# Fitting a nanobody to a PRC-barrel surface

The surface this nanobody covers on its target, a PRC-barrel domain-containing protein, has two kinds of chemistry side by side. One part is a largely hydrophobic stretch of strand and loop, built from methionine, alanine and isoleucines. The other is a charged loop carrying an aspartate and two arginines.

Target sequence: MKKLSELNGMQIYSDRARYVGAVEDTLLDDKEGTVVGLMFGRRGGKYLSVPYNSIMAIGDIVLVYSKRTEAGTSV

Starting nanobody: QVKLEESGGGLVQAGRSLRLSCAASEHFENFRIMGWFRQAPGKERESVAVIYWDESDPSYADSVKGRFTISRDNAKKTLYLQMNSLKPEDTAVYYCAAVSKGNRLTMSWGQGTQVTVSS

A model of the two together, with the target as the first chain:
């Protein structure tokens, strides 16, 4: 179990040994009350994030599936 | 709990080689992915090499491609990192890591083994 604040600053790496970014914030679906992703930056007013379902593991770093983690622009 | 134990670190001169080993407490078919990470003093832990349990092509950080090779021996439950042409910038504590199959989102880590590369 982790507090959301404990994720901030964690390094995100892919399953192809590539650095993605550091967690800046957590994205929540406020309608469903679920975590939808981890934000690691912004570009042009949109979040750069990894989707929650792309997370393979969390522990000292965040490890993500590269096929599910295309750095996307969201809202 | 998965236990991982690294060995094989030491002090070596630049240009030389070392082979790291990681003994796992479980059969590798119980893992989704394994890998090596490293952390230099005052720096963040970084990915070095990763391999899926099914031995699809391993992946490497750009800084180690062509010099480092990850491999495994399933019968011995041992993961290896062959480090050739070592450079002073490879100096770090090297950690073995694994992710188990299933619905857990937890990485298992070893205690680390120190590699020091002198010029």
């Amino acid at each position: 179990m982790k507090k959301l604040s404990e994720l901030n600053g964690m390094q995100i790496y892919s399953d192809r040994a590539r650095y993605v970014g550091a967690v800046e914030d957590t994205l929540l679906d406020d309608k469903e009350g679920t975590v939808v992703g981890l934000m690691f930056g912004r570009r042009g007013g949109k979040y750069l994030s990894v989707p929650y379902n792309s997370i393979m593991a969390i522990g000292d770093i965040v490890l993500v599936y590269s096929k599910r983690t295309e750095a996307g622009t969201s809202v | 709990q998965v236990k991982l134990e690294e060995s094989g670190g030491g002090l070596v001169q630049a240009g030389r080689s070392l082979r790291l080993s990681c003994a796992a407490s479980e059969h590798f078919e119980n893992f989704r992915i394994m890998g090596w990470f490293r952390q230099a003093p005052g720096k963040e832990r970084e990915s070095v090499a990763v391999i899926y349990w099914d031995e699809s092509d391993p992946s490497y950080a750009d800084s180690v491609k062509g010099r480092f090779t990850i491999s495994r021996d399933n019968a011995k439950k041992t993961l290896y990192l062959q480090m050739n042409s070592l450079k002073p910038e490879d100096t770090a504590v090297y950690y073995c890591a694994a992710v188990s199959k299933g619905n857990r989102l937890t990485m298992s880590w070893g205690q680390g083994t120190q590699v020091t590369v002198s010029s």

All structures here are computed, and each change in binding reflects how a structure prediction model rates the variant's interface, with nothing measured. Numbering runs sequentially along each chain and follows no antibody scheme. Target residues are labelled as such, and all others belong to the nanobody. Each round modifies the current lead, the best design up to that point.

## Round 1: I33F + S59R

I33F + S59R ranks far lower than the starting design. I33, in CDR1, normally rests on target D15 and M56, while S59, in CDR2, lies against target R16. The variant cannot be placed reliably. Crowding at 33 and charge repulsion at 59 are both plausible causes.

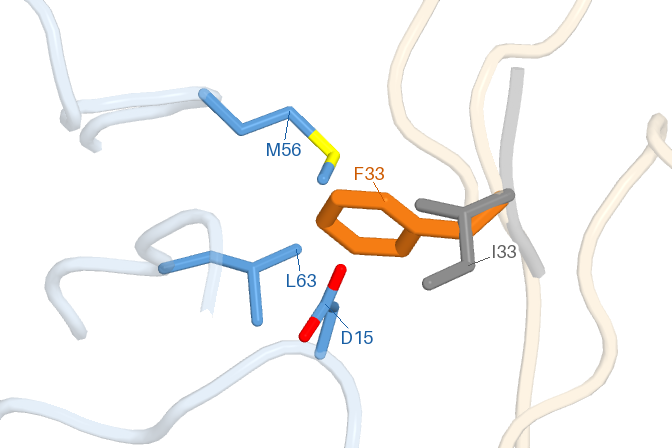
I33F overlaid on the earlier pose beside target D15, M56 and L63, with the old side chain gray, the new one orange and target residues blue. Throughout, dashed lines are the polar contacts of just the one model drawn; the discussion ignores those that don't recur across predictions.

## Round 2: R32Y + S59E

With R32Y + S59E, computed binding goes down sharply. In the current lead, R32 of CDR1 touches target M56 and hydrogen-bonds to target Y65. Glutamate at 59 could in principle pair with target R16, but no dependable complex emerges, and the two effects cannot be separated.

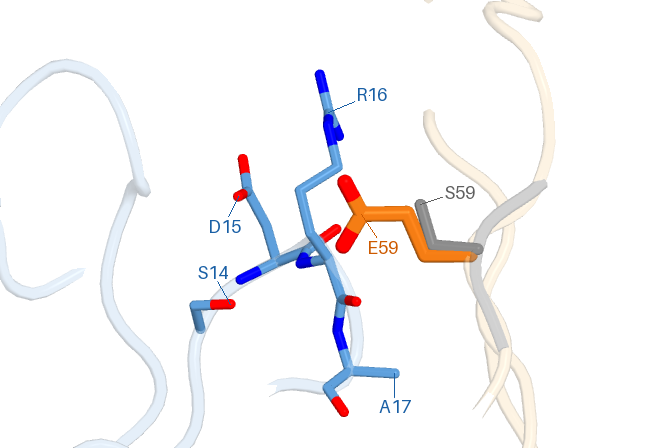
S59E overlaid on the earlier pose, near target D15, R16 and A17.

## Round 3: V99I

V99I alone gives a much poorer predicted binder. V99, in CDR3, sits against target M56 and A57. Isoleucine adds just one carbon, yet the binding mode becomes uncertain, which suggests there is little spare room.

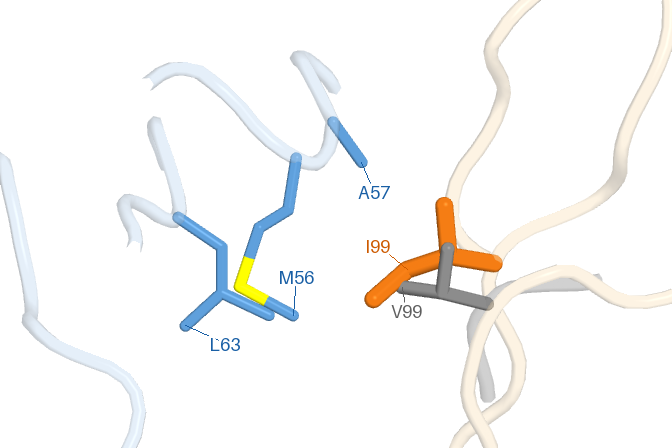
V99I beside target M56, A57 and L63.

## Round 4: I33E + L105V

The pair I33E + L105V ranks far lower. L105, in CDR3, forms a backbone hydrogen bond with target I58 in the current lead, but the variant has no trustworthy pose to compare. Glutamate at 33 may be repelled by target D15, and a branched valine may constrain the loop.

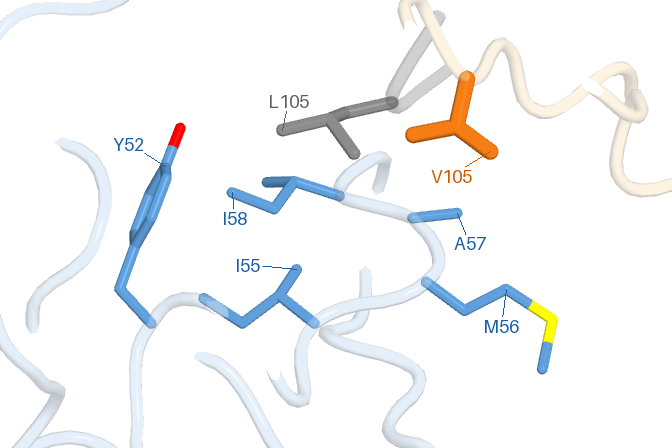
L105V overlaid on the earlier pose, along target I55, M56, A57 and I58.

## Round 5: R104P

R104P ranks higher and becomes the current lead. This CDR3 position only grazes target M56, as either arginine or proline. The difference appears next door, where L105 gains contact with target I55 and a backbone hydrogen bond to target M56. Proline restricts the backbone, so it probably helps shape the loop to lie along the target strand.

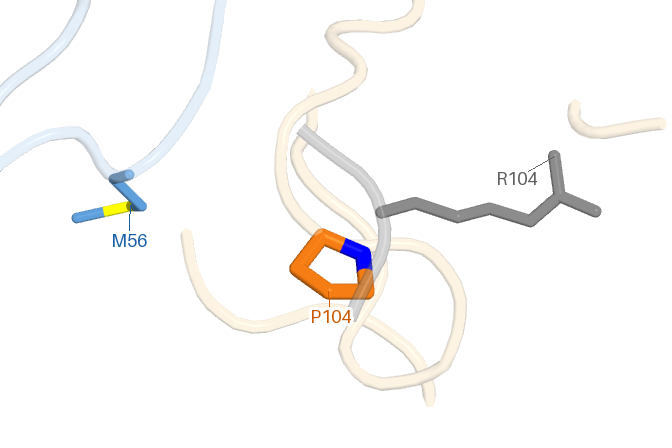
R104P near target M56.

## Round 6: Y52R + L105G

Computed binding goes up with Y52R + L105G, and both substitutions are carried forward. Y52, in CDR2, hydrogen-bonds to target D15 and also touches target R16 and M56. Arginine gives up the methionine contact and bonds to the backbone of target D15. Its charge may suit that aspartate, although target R16 is close too.

Glycine at 105 keeps the backbone bond to target M56 but loses the links to target I55 and I58. With other contacts also lost, the interface does not fully explain the gain, and neither substitution can take sole credit.

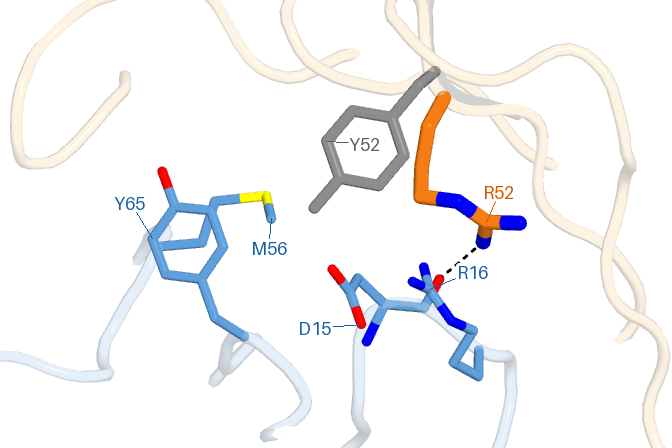
Y52R with target D15, R16, M56 and Y65.

## Round 7: E55W + V99F

E55W + V99F is a far poorer predicted binder than the current lead. Tryptophan removes the charge that lets E55, in CDR2, form a salt bridge with target R16. Phenylalanine puts a ring where valine meets target M56 and A57. Either could explain why no convincing pose results.

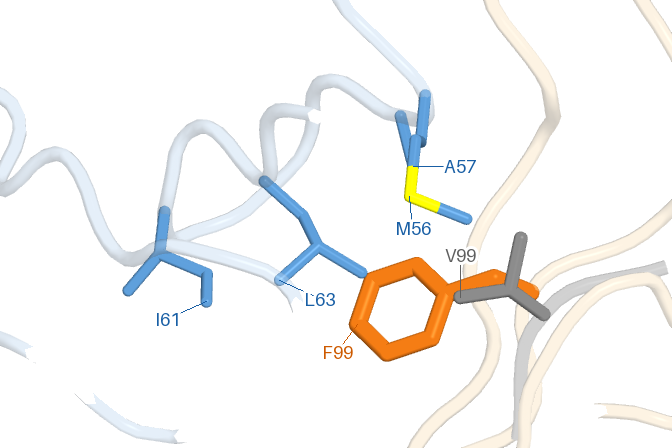
V99F among target M56, A57, I61 and L63.

## Round 8: I33F + S59F

Combining I33F + S59F lowers the ranking. F33 keeps isoleucine's contacts with target D15 and M56 and extends to target L63, while F59 meets target R16 as serine does. These contacts offer no clear reason for the decline.

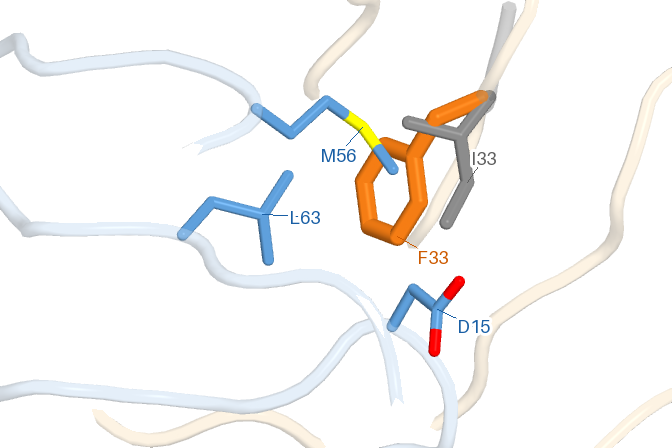
I33F against target D15, M56 and L63.

## Round 9: R32L + W53I

R32L + W53I is a better predicted binder and takes over as the current lead. Leucine at 32 stays on target M56 and gives up arginine's hydrogen bond to target Y65. An aliphatic side chain is a natural partner for methionine, which may account for the gain. Position 53, in CDR2, has no consistent target contact before or after, but it could contribute indirectly.

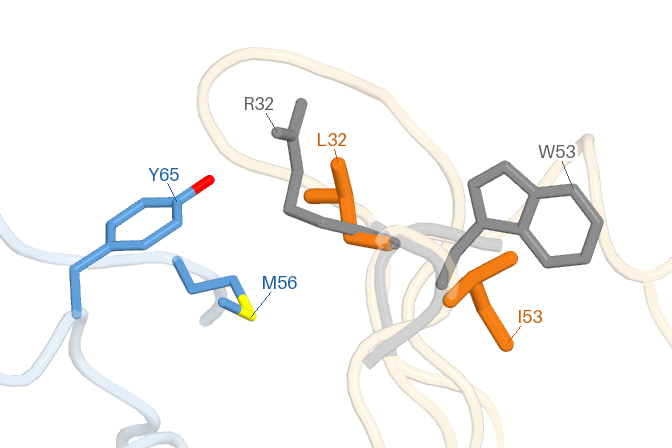
R32L and W53I, with target M56 and Y65.

## Round 10: L32H + V50T

Computed binding goes down with L32H + V50T. Histidine still touches target M56. In CDR2, V50 rests on target R16 and A17, whereas threonine keeps the alanine contact and hydrogen-bonds to the backbone of target D15. Both sites become more polar, and the new bond may not repay the loss of hydrophobic packing.

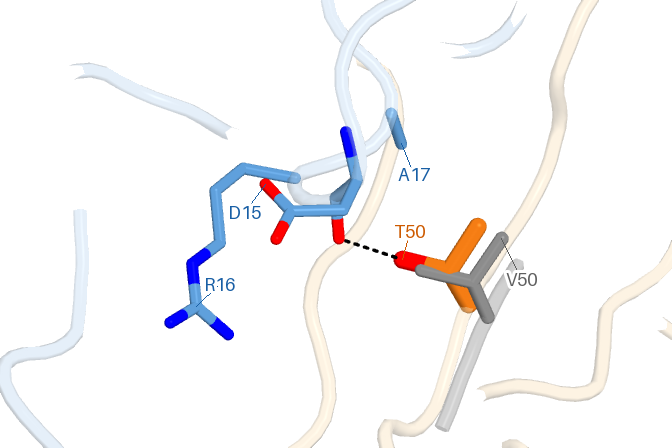
V50T beside target D15, R16 and A17.

## Round 11: E55K

The charge reversal E55K ranks far lower. The salt bridge to target R16 disappears, and lysine finds no lasting partner. Nanobody D57 pairs with that arginine instead, while L32 loses target M56 and M107 loses target G59. The acid at 55 appears to matter in a way its neighbor cannot replace.

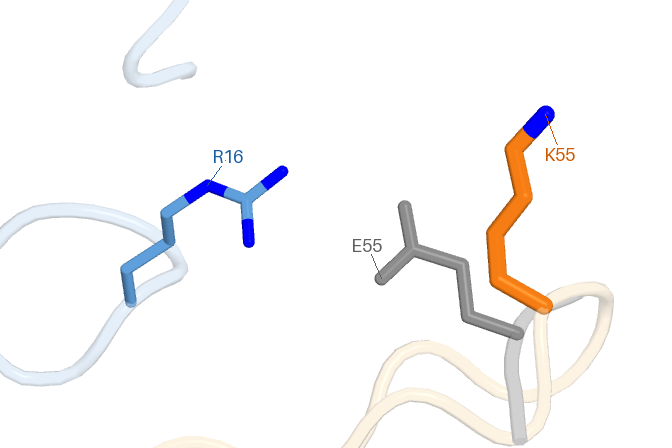
E55K and target R16.

## Round 12: S59W + M107F

S59W + M107F sends computed binding steeply down. In the current lead, M107 of CDR3 covers target A57, G59 and I61, and S59 adjoins target R16. Two larger side chains may overfill the interface, but the variant's placement is too uncertain to show where.

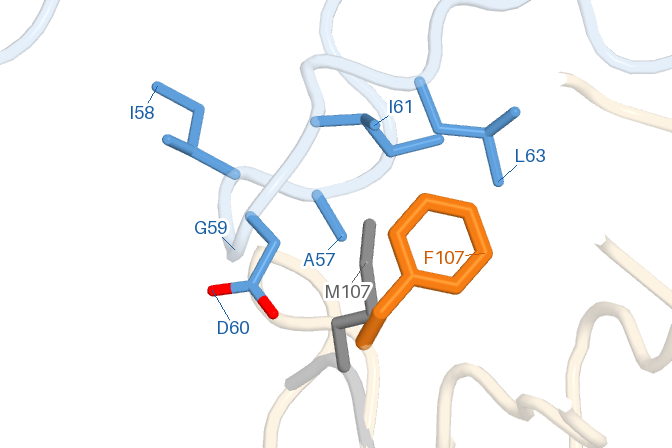
M107F overlaid on the earlier pose, near target A57, G59, I61 and L63.

## Round 13: S59E

On its own, S59E makes a much poorer predicted binder. Glutamate touches target R16, as serine does, without forming a salt bridge. The contacts leave the size of the drop unexplained, but an opposite charge nearby is evidently no guarantee of a useful pair.

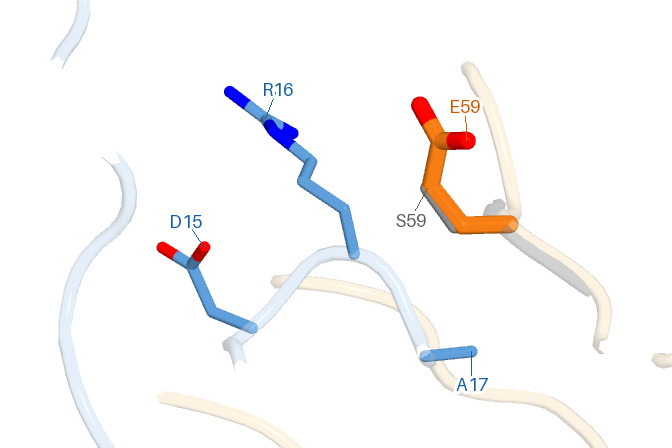
S59E next to target D15, R16 and A17.

## Round 14: L32F

L32F ranks lower than the current lead. Both side chains lie against target M56, and both are hydrophobic. The preference for leucine therefore probably comes from size or shape.

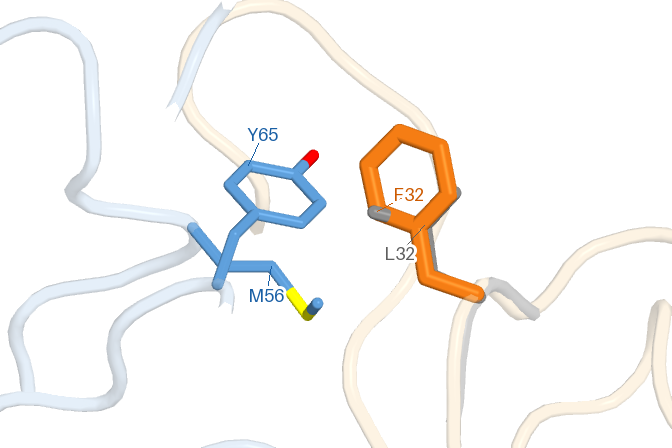
L32F with target M56 and Y65.

## Round 15: L32F + I33L

The double substitution L32F + I33L is a poorer predicted binder. Position 32 stays on target M56, position 33 keeps target D15 and M56, and both L33 and M107 now reach target L63. The added packing does not rescue a design carrying L32F.

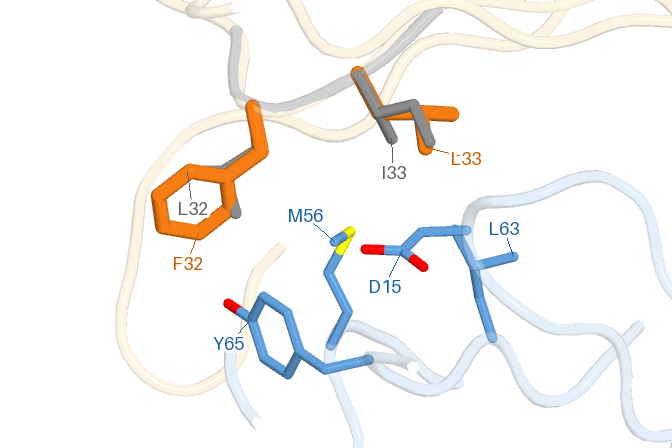
I33L and L32F beside target D15, M56, L63 and Y65.

## Round 16: D57E + M107F

D57E + M107F leaves computed binding about the same, so the current lead stays. Neither acid at 57, in CDR2, holds a steady target contact. F107 keeps methionine's partners and adds target I58 and L63. The ring seems tolerable here, which points toward S59W as the likelier problem in round 12.

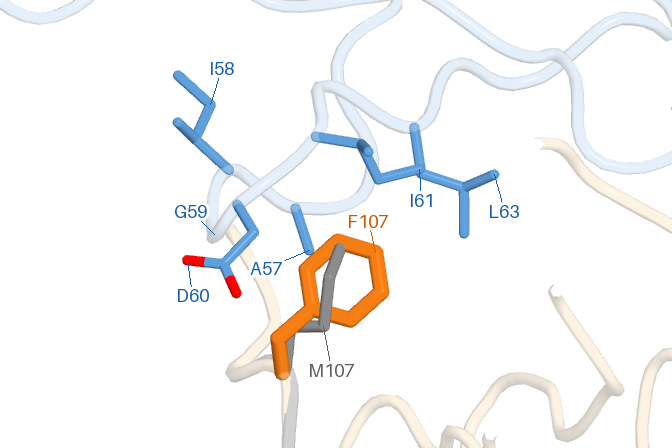
M107F over target A57, I58, G59, I61 and L63.

## Round 17: I33L + V50Y

With I33L + V50Y, the design ranks far lower. Tyrosine at 50 keeps target A17, loses target R16 and reaches target D15 and L63. L33 and M107 also gain target L63. A large ring in valine's place may distort the fit, though its effect is not isolated.

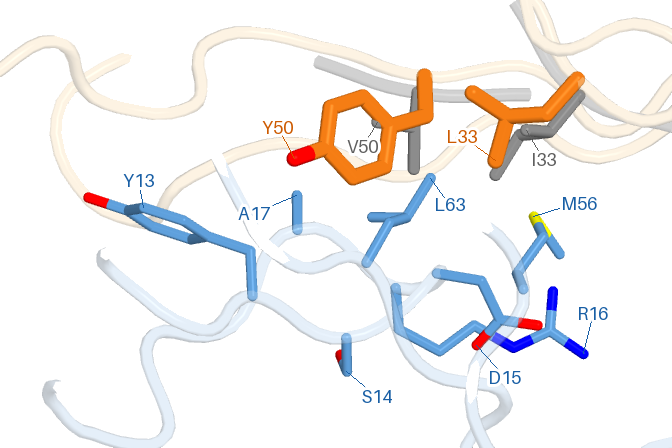
V50Y and I33L with target D15, R16, A17, M56 and L63.

## Round 18: S59K + G105R

Computed binding falls a long way with S59K + G105R. Lysine at 59 stays against target R16, where its positive charge may be unwelcome. Arginine at 105 only brushes target M56, losing glycine's backbone hydrogen bond, and L32 slips off the same methionine.

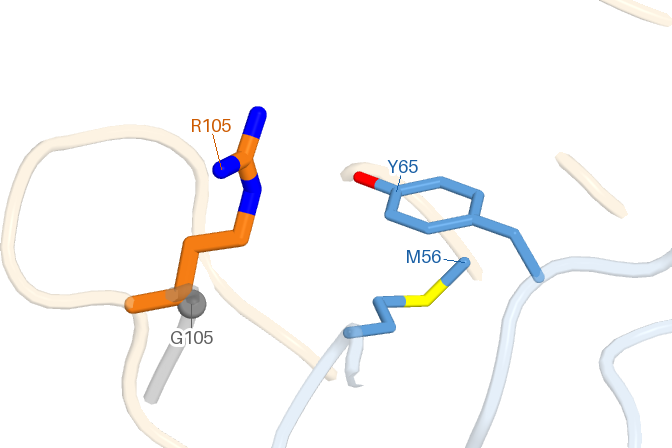
G105R near target M56 and Y65.

## Round 19: I33L + G105E

I33L + G105E ranks lower. L33 keeps isoleucine's contacts and, along with M107, picks up target L63. Glutamate at 105 merely skims target M56 and A57, and the backbone bond is gone. Since variants with either charge at 105 lose that bond, loop geometry may matter more than the sign of the charge.

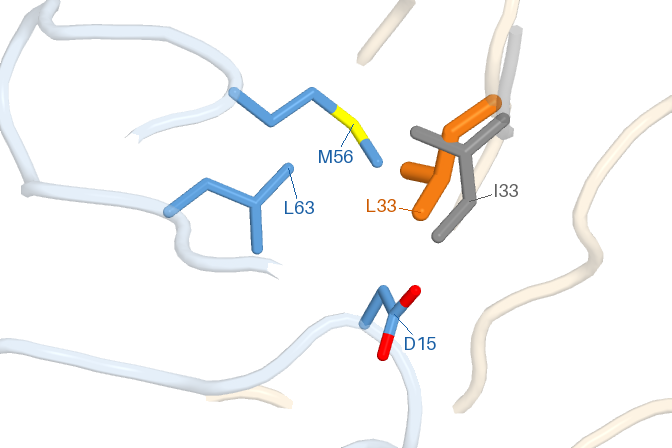
I33L beside target D15, M56 and L63.

## The final design: R32L + Y52R + W53I + R104P + L105G

The best design overall is the one from round 9. It ranks far higher than the start, and its interface is predicted with confidence.

Final sequence: QVKLEESGGGLVQAGRSLRLSCAASEHFENFLIMGWFRQAPGKERESVAVIRIDESDPSYADSVKGRFTISRDNAKKTLYLQMNSLKPEDTAVYYCAAVSKGNPGTMSWGQGTQVTVSS

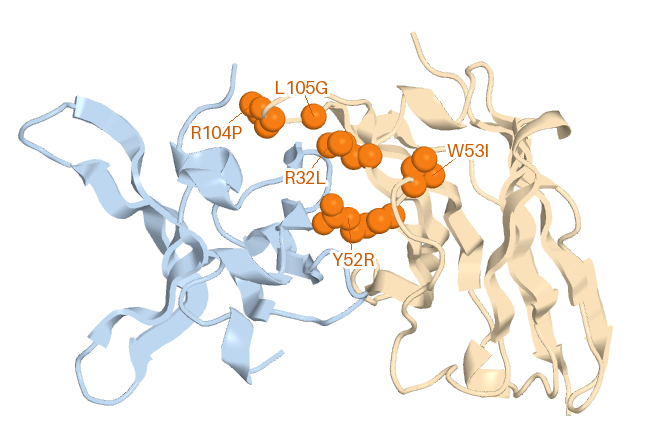
The final complex, with the target pale blue, the nanobody pale orange and the substituted side chains as orange spheres.

## What this target wants from a binder

On the hydrophobic stretch, the predictions favor moderately sized nonpolar side chains: L32 and I33 on target M56, V99 on target A57, and M107 across target A57, G59 and I61. Position 107 appears to accept phenylalanine, whereas 99 does not even accept isoleucine. They also favor proline at 104 and a backbone hydrogen bond from 105 to target M56, which both leucine and glycine can make.

At the charged loop, the favored arrangement has salt bridges from E55 to target R16 and from R52 to target D15, with compact V50 and S59 alongside. The framework, never varied here, completes the modelled interface. F37 and W109 cover target I61, R45 pairs with target D60, and D62 pairs with target R18.

The predictions argue against lysine at 55, glutamate at 59, phenylalanine at 32 and extra bulk at 99. Every other design that replaces I33, V50 or S59, or puts a charge at 105, also ranks lower, though that evidence comes from paired substitutions. More contact alone is a poor guide, since no variant that newly reaches target L63 ranks higher.